# Fitting a helical minibinder to ribosomal protein uS17

Arginine and lysine pose a double problem for a binder: their positive tips need water or a polar partner, while their hydrocarbon stems offer surface for packing. This site on the archaeal small ribosomal subunit protein uS17 was rich in both, with a few nonpolar side chains among them. All structures and binding changes described here came from computation, and none was checked by experiment.

Target sequence: MAKGRGVDPKAAPSGVPTSPRPPPPESAPPPTPKPAAPPRAPPTAVARDIGIDVPKPVKGCADVHCPFHGTLPVRGQSFEGTVVSTKMQRTVVVERHYLRYIRKYERYEKRTKRFRVHSPPCLELKDGDRVTLMECRPIAKTVSFVAIQNKGVAA

Starting binder, 69 residues: SLRYMKMMLRMMEMDIRRKKRMLRRKERQLEEEDSEEIEAEVIDLQNAITDGEDAVYDLDDRIEDAENS

The two are predicted to dock like this:
Amino acid sequence: MAKGRGVDPKAAPSGVPTSPRPPPPESAPPPTPKPAAPPRAPPTAVARDIGIDVPKPVKGCADVHCPFHGTLPVRGQSFEGTVVSTKMQRTVVVERHYLRYIRKYERYEKRTKRFRVHSPPCLELKDGDRVTLMECRPIAKTVSFVAIQNKGVAA
Amino acid sequence: SLRYMKMMLRMMEMDIRRKKRMLRRKERQLEEEDSEEIEAEVIDLQNAITDGEDAVYDLDDRIEDAENS
């Protein structure tokens, strides 16, 4: 049961309907612009803009979880910390400190929390480096943060 | 109630001491066996102890406020 409505005849062209409302522009080509293609790949030389005001890494990498060269989205607040372990591949342990006021002793105490953070190879994180990190979707069971900037050794 | 809060405080302090003993055991395991799973457990325990200590201080403050009202 074909509904060829009005197929044909109209040889006359002018007023050809541009394909009636087809183009929900959405069918268009949005994609190509975003080269998520290379998870297969070679180090990608071009770091994408991640919406945060941090320097893009100079080296490329092929890590699909890299926010610059892969597809991992990041947003929200960034945090800073210090890398205290790099013995695992692509994951580092970052330590953050904060002060907590203790009313009964009328003083501040230094508190420490540690995080397992995904480390893109392009950032080349080493023990002792200061790092900016952001929360992301869980990449692994115990990893839900990713590094976005290596600030080098604390002065 | 003030008595209930003081009982909760003791229970929280006991829980922190238990976690500290577990942490020492896990840290020794990590020295003997370098495992990502054990390391993650150590980190989780460290964070839980810090959070528990902060909660104890929060409850201390509330107990003090209740004693002064």

The binder laid its second helix along the target's strands, from target K87 and M88 at one end to target R103 at the other. Each design was made from, and compared with, the parent sequence, meaning the best one up to that point. All substitutions were in the binder.

## A40->Y and D54->Y

The predicted effect of A40->Y with D54->Y on binding was strongly negative. A40 had rested against target R116 and T142, while D54 had hydrogen-bonded to target Y98 and formed salt bridges with R100 and R111. The new design could not be placed reliably. Crowding or lost charge pairing may have been responsible, but neither tyrosine could be singled out.

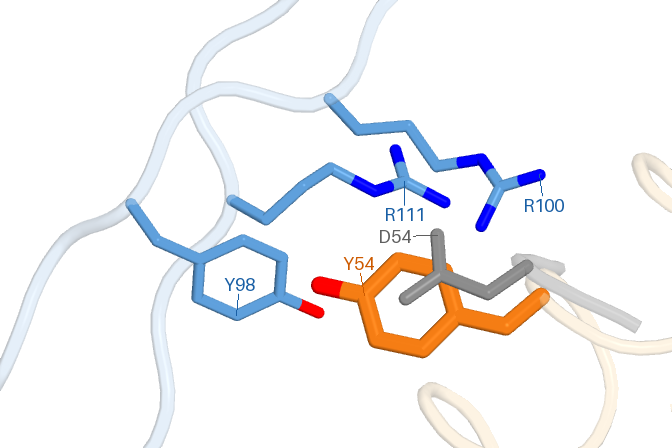
D54->Y laid onto the parent's pose, with the old side chain gray, the new one orange, and target Y98, R100 and R111 blue. Throughout, dashed lines are the polar contacts of just the one model drawn; a bond that most other predictions lack is treated as absent in the text.

## E36->I

Modelled binding after E36->I remained comparable. Isoleucine lay against target M88 as glutamate had, suggesting that either side chain could supply this contact. Binder A40 and I43 lost some packing at no evident cost.

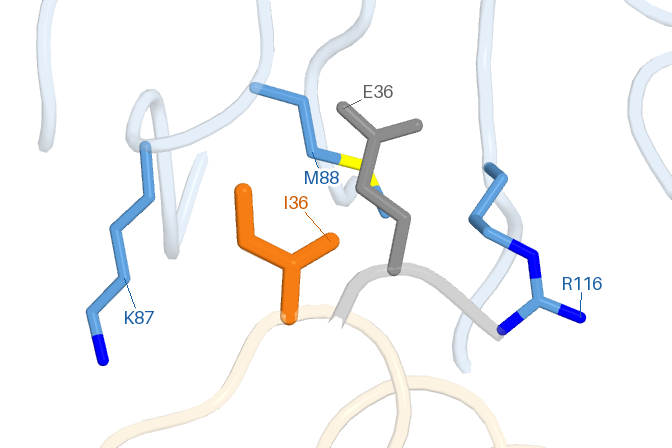
E36->I with target K87, M88 and R116.

## D65->N

The short version for D65->N: binding was predicted to be worse. Aspartate had formed a salt bridge with target R103, which asparagine only grazed. Since the two are similar in size, charge was probably what mattered.

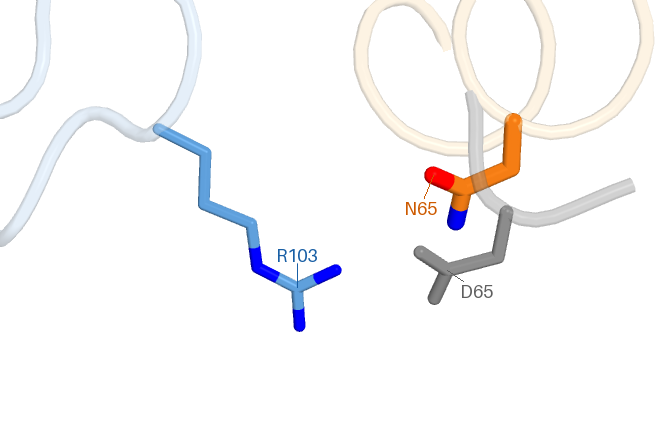
D65->N beside target R103.

## E39->Y

The computed effect of E39->Y on binding was neutral. Glutamate had made only glancing contacts, whereas tyrosine hydrogen-bonded to target S85 and packed against S85, K87, M88 and V93. Elsewhere, binder E53 gained packing with target R111, and binder A40 left target T142. A fuller-looking interface thus brought no net benefit.

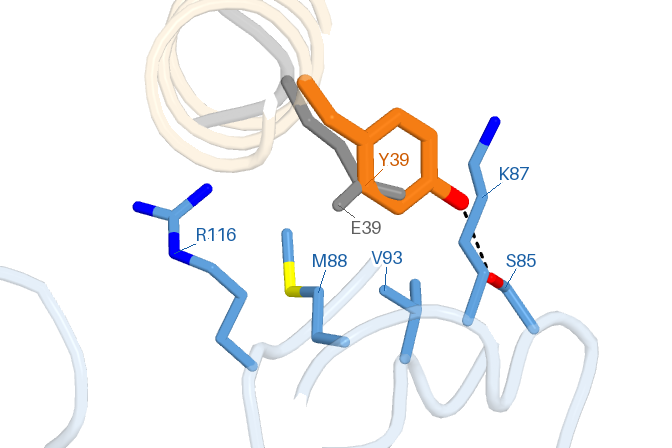
E39->Y among target S85, K87, M88, V93 and R116.

## E39->G

Predicted binding after E39->G stayed about the same. Glycine made no lasting contact with the target. With both a large ring and no side chain tolerated, position 39 appeared to contribute little in this parent sequence.

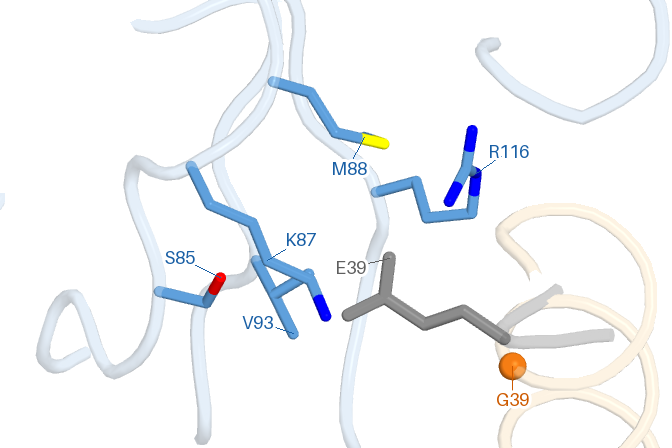
E39->G with target S85, K87, M88, V93 and R116.

## D54->M and Y57->E

In short, D54->M with Y57->E was expected to weaken binding. Methionine packed against target Y98 and R100 and made a backbone hydrogen bond with R100, but gave up aspartate's salt bridges and its hydrogen bond to Y98. E57 paired with target R100 and R111 and still touched I102, yet sat near the like-charged target E109. Binder E53 also lost its bridge to target R111. The new pairings apparently did not cover these costs.

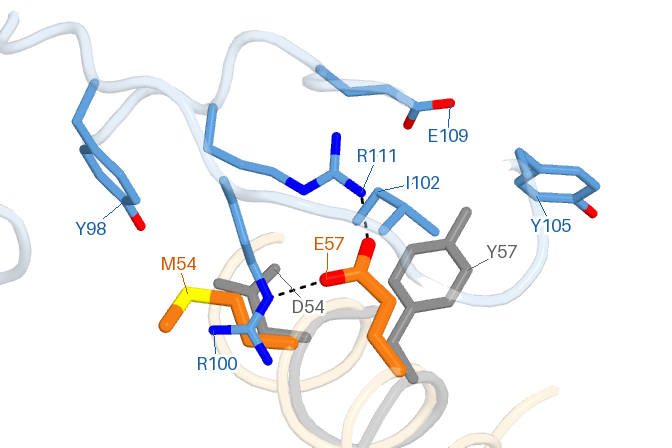
D54->M and Y57->E with target Y98, R100, I102, Y105, E109 and R111.

## D34->G

The effect of D34->G on modelled binding was neutral. This loop residue lost its salt bridge to target K87, and glycine merely brushed M88. Gains elsewhere, including a bridge from binder E36 to target R116, may have compensated, or the original bridge may have been worth little.

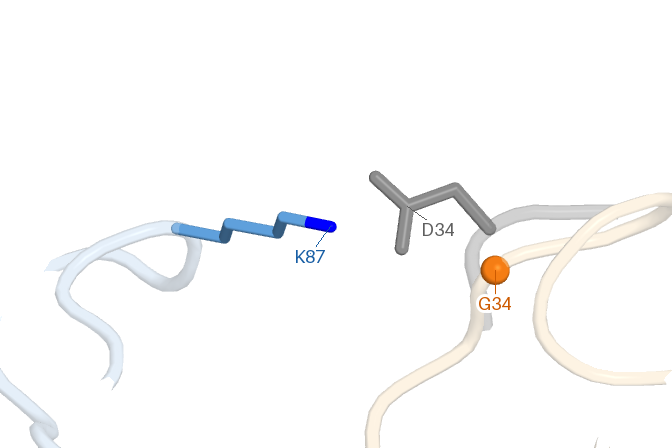
D34->G beside target K87.

## D54->E and D61->W

Predicted binding after D54->E with D61->W deteriorated sharply. D54 had engaged target Y98, R100 and R111, and D61 had packed and paired with target R103. No dependable arrangement of the new complex emerged, so the cost of lengthening one acid could not be separated from that of replacing the other with a bulky ring.

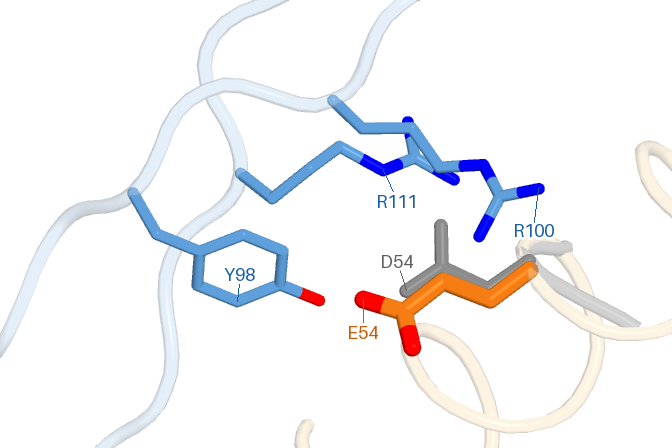
D54->E laid onto the parent's pose, near target Y98, R100 and R111.

## Y57->D

The short version for Y57->D: better predicted binding. Tyrosine had leaned on target R100 and I102. Aspartate kept the I102 contact and formed salt bridges with R100 and R111, suggesting that a compact anion suited the space between these arginines better than a ring.

Its neighbours adjusted. Binder D54 gave up its bridge to target R100 and gained packing with Y98, while binder E36 paired with target R116 and binder T50 settled against target K113. This design became the parent sequence.

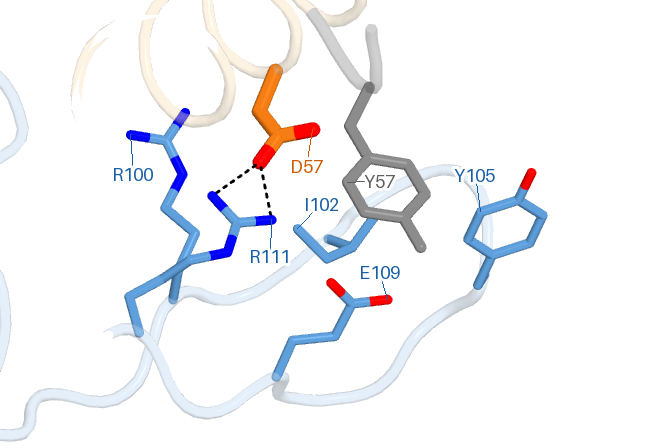
Y57->D with target R100, I102, Y105, E109 and R111.

## D54->T

The computed effect of D54->T on binding was strongly negative. Aspartate had hydrogen-bonded and packed with target Y98 while pairing with R111. The threonine design yielded no trustworthy pose, but a neutral, branched side chain presumably could not serve both partners.

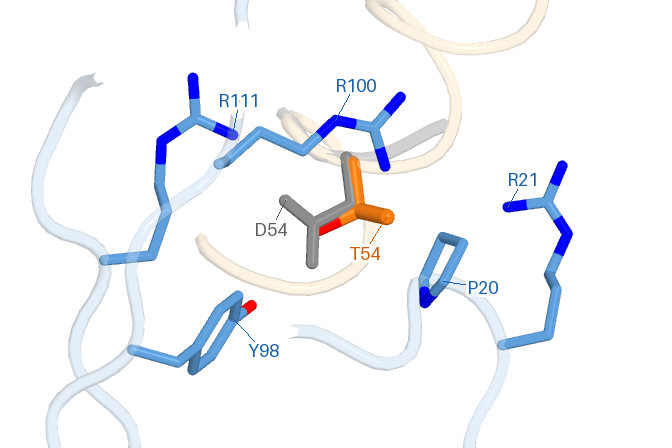
D54->T laid onto the parent's pose, with target P20, R21, Y98, R100 and R111.

## D51->W and D57->E

Modelled binding after D51->W with D57->E deteriorated greatly. Tryptophan found no stable contact to replace the salt bridge with target K113. E57 still touched target I102 but paired with neither R100 nor R111, and binder E36 and E39 lost their bridges to target R116. This widespread loss of charge pairing was a plausible cause, though each substitution's share was unknown.

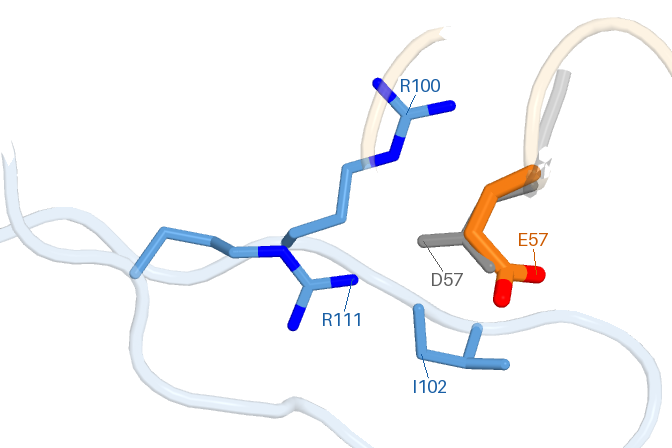
D57->E with target R100, I102 and R111.

## D54->E

In brief, D54->E alone was predicted to worsen binding. Glutamate preserved the hydrogen bond and packing with target Y98 and added packing against R100, but lost the bridge to R111. Because the charge was unchanged, the extra methylene probably put the carboxylate in a less useful place.

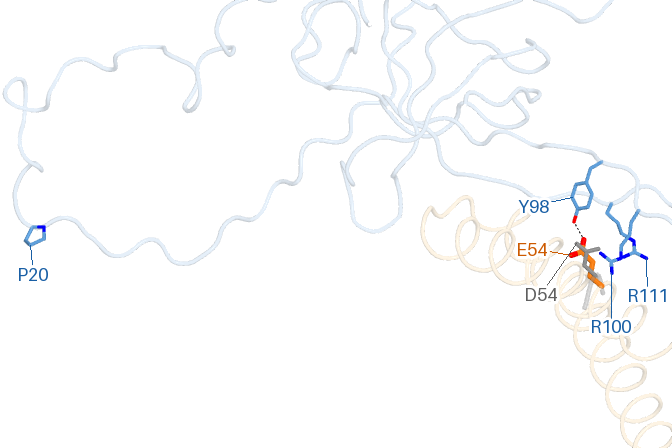
D54->E with target P20, Y98, R100 and R111.

## D51->Q

The expected effect of D51->Q on binding was negative. Glutamine lost the bridge to target K113 and held no other contact. As in the W51 design, binder E36 and E39 also lost their bridges to target R116. Both results pointed to a need for negative charge at position 51.

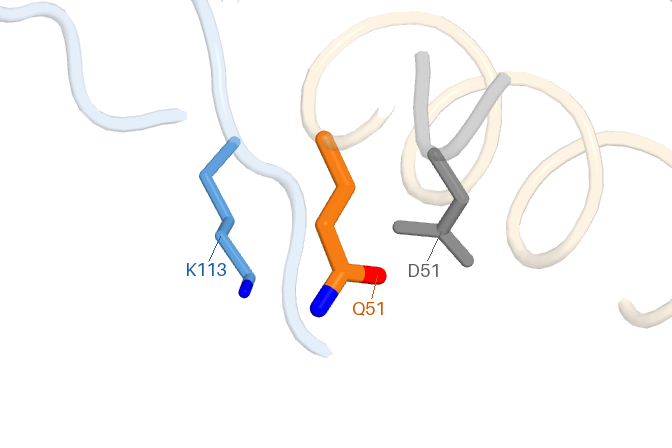
D51->Q beside target K113.

## T50->D

Computed binding after T50->D deteriorated severely. Threonine had packed against target R111 and K113 and hydrogen-bonded to the backbone of T112. The new complex was too uncertain to interpret. Aspartate lacks threonine's methyl group and hydroxyl donor, which may explain why an acid fared poorly even between basic residues.

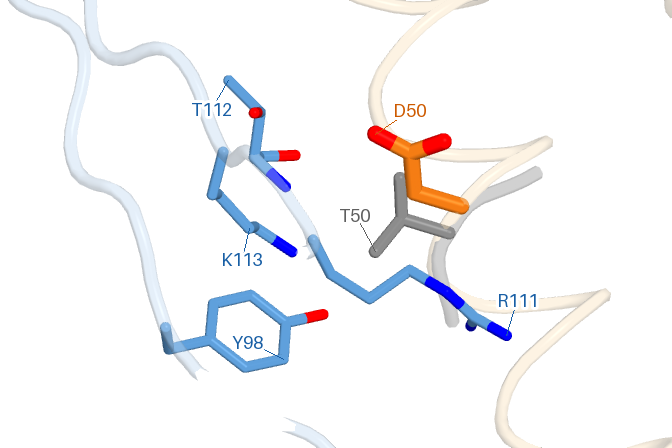
T50->D with target Y98, R111, T112 and K113.

## D65->L

The short version for D65->L: weaker predicted binding. Leucine scarcely reached target R103, and the salt bridges from binder D61 and E64 to that arginine vanished along with that of D65. Taken with the asparagine result, this suggested that an acid at 65 helped hold R103 against the helix.

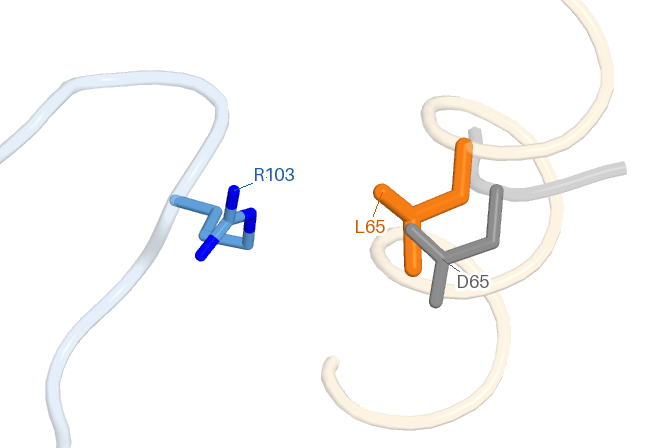
D65->L beside target R103.

## E53->F and E64->Q

The modelled effect of E53->F with E64->Q on binding was neutral. Their respective salt bridges to target R111 and R103 gave way to faint contacts. Each arginine had other acidic partners on the binder, which perhaps made these glutamates dispensable.

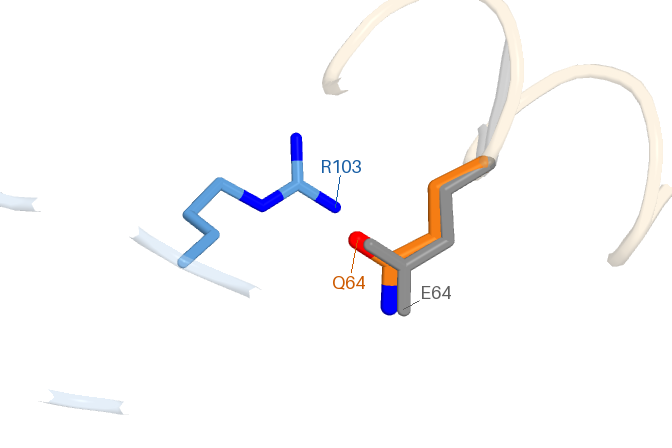
E64->Q beside target R103, with the old binder laid onto the new pose.

## D34->L

Predicted binding after D34->L improved. Leucine exchanged the salt bridge to target K87 for packing against K87 and M88, and binder E39 gained contact with target V93. Since removing the charge with glycine had been neutral in the earlier parent sequence, the benefit probably came from added nonpolar contact. This design, which retained D57, became the parent sequence.

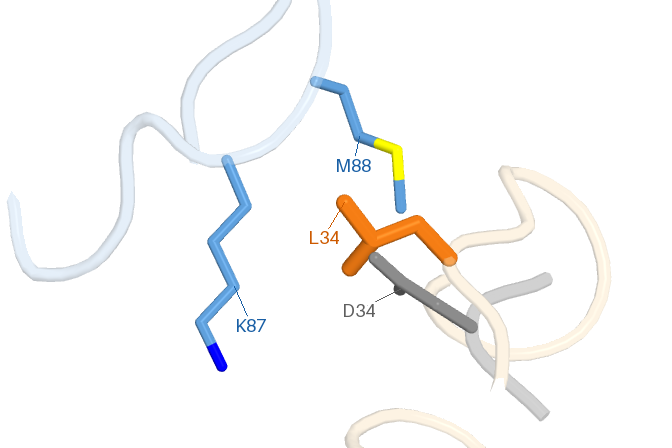
D34->L with target K87 and M88.

## R62->A

In short, R62->A was expected to leave binding unchanged. Neither residue made a persistent contact with the target, and removing a positive charge outside the interface brought no evident advantage against this basic site.

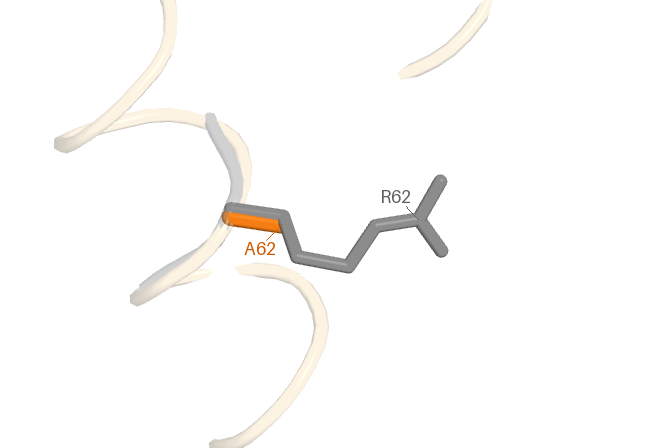
R62->A with the old binder laid onto the new pose and no target residue near enough to draw.

## Q46->Y and D60->E

The predicted effect of Q46->Y with D60->E on binding was positive. Glutamine had packed against and hydrogen-bonded to target R114. Tyrosine kept that packing, extended it to T112 and moved the hydrogen bond there. E60 retained the salt bridge to target K104 but lost aspartate's packing against it. The ring's broader contact may have helped, although neither substitution was tested alone. Both were kept.

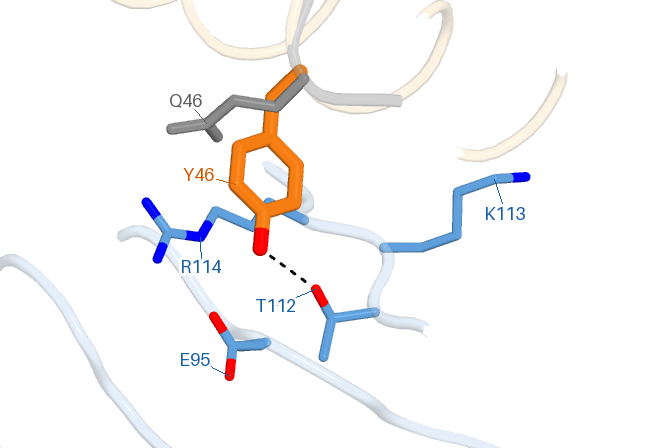
Q46->Y with target E95, T112, K113 and R114.

## D34->L, Q46->Y, Y57->D and D60->E together

The best design overall carried these four substitutions and was predicted to bind far better than the starting binder, with a confidently modelled interface.

Final sequence: SLRYMKMMLRMMEMDIRRKKRMLRRKERQLEEELSEEIEAEVIDLYNAITDGEDAVDDLEDRIEDAENS

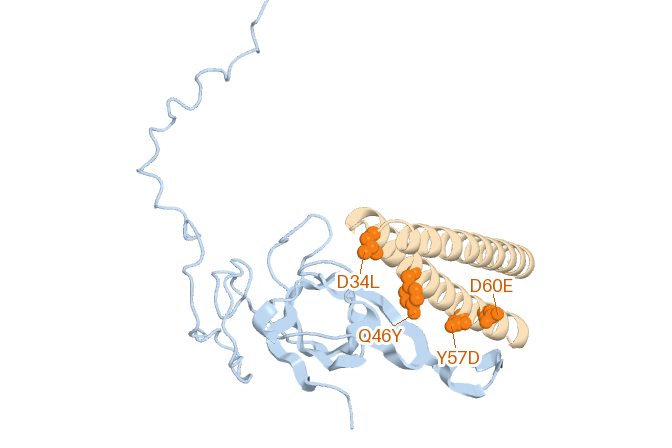
The whole final complex, with the target pale blue, the binder pale orange and the side chains that differ from the start as orange spheres.

## What the target wanted from a binder

The predictions favored a helix with precisely placed aspartates: D51 facing target K113, D54 facing target Y98 and R111, D57 between target R100 and R111, and D65 facing target R103. Binder D58 and D61 also formed salt bridges, though neither was tested alone.

Uncharged residues were favored elsewhere: a small hydroxyl-bearing T50 against the target's strand, and a nonpolar L34 against target K87 and M88. An aromatic Y46 over target T112 and R114 was favored in combination with E60 near target K104. Binder I43 and N47 supplied further strand contacts but were never varied, while positions 36, 39, 53, 62 and 64 tolerated the substitutions tried.

The predictions argued against neutralizing positions 51 or 65, replacing D54 even with glutamate, or putting aspartate at 50. On this positive surface, negative charge appeared to help only where its position and reach suited a particular partner.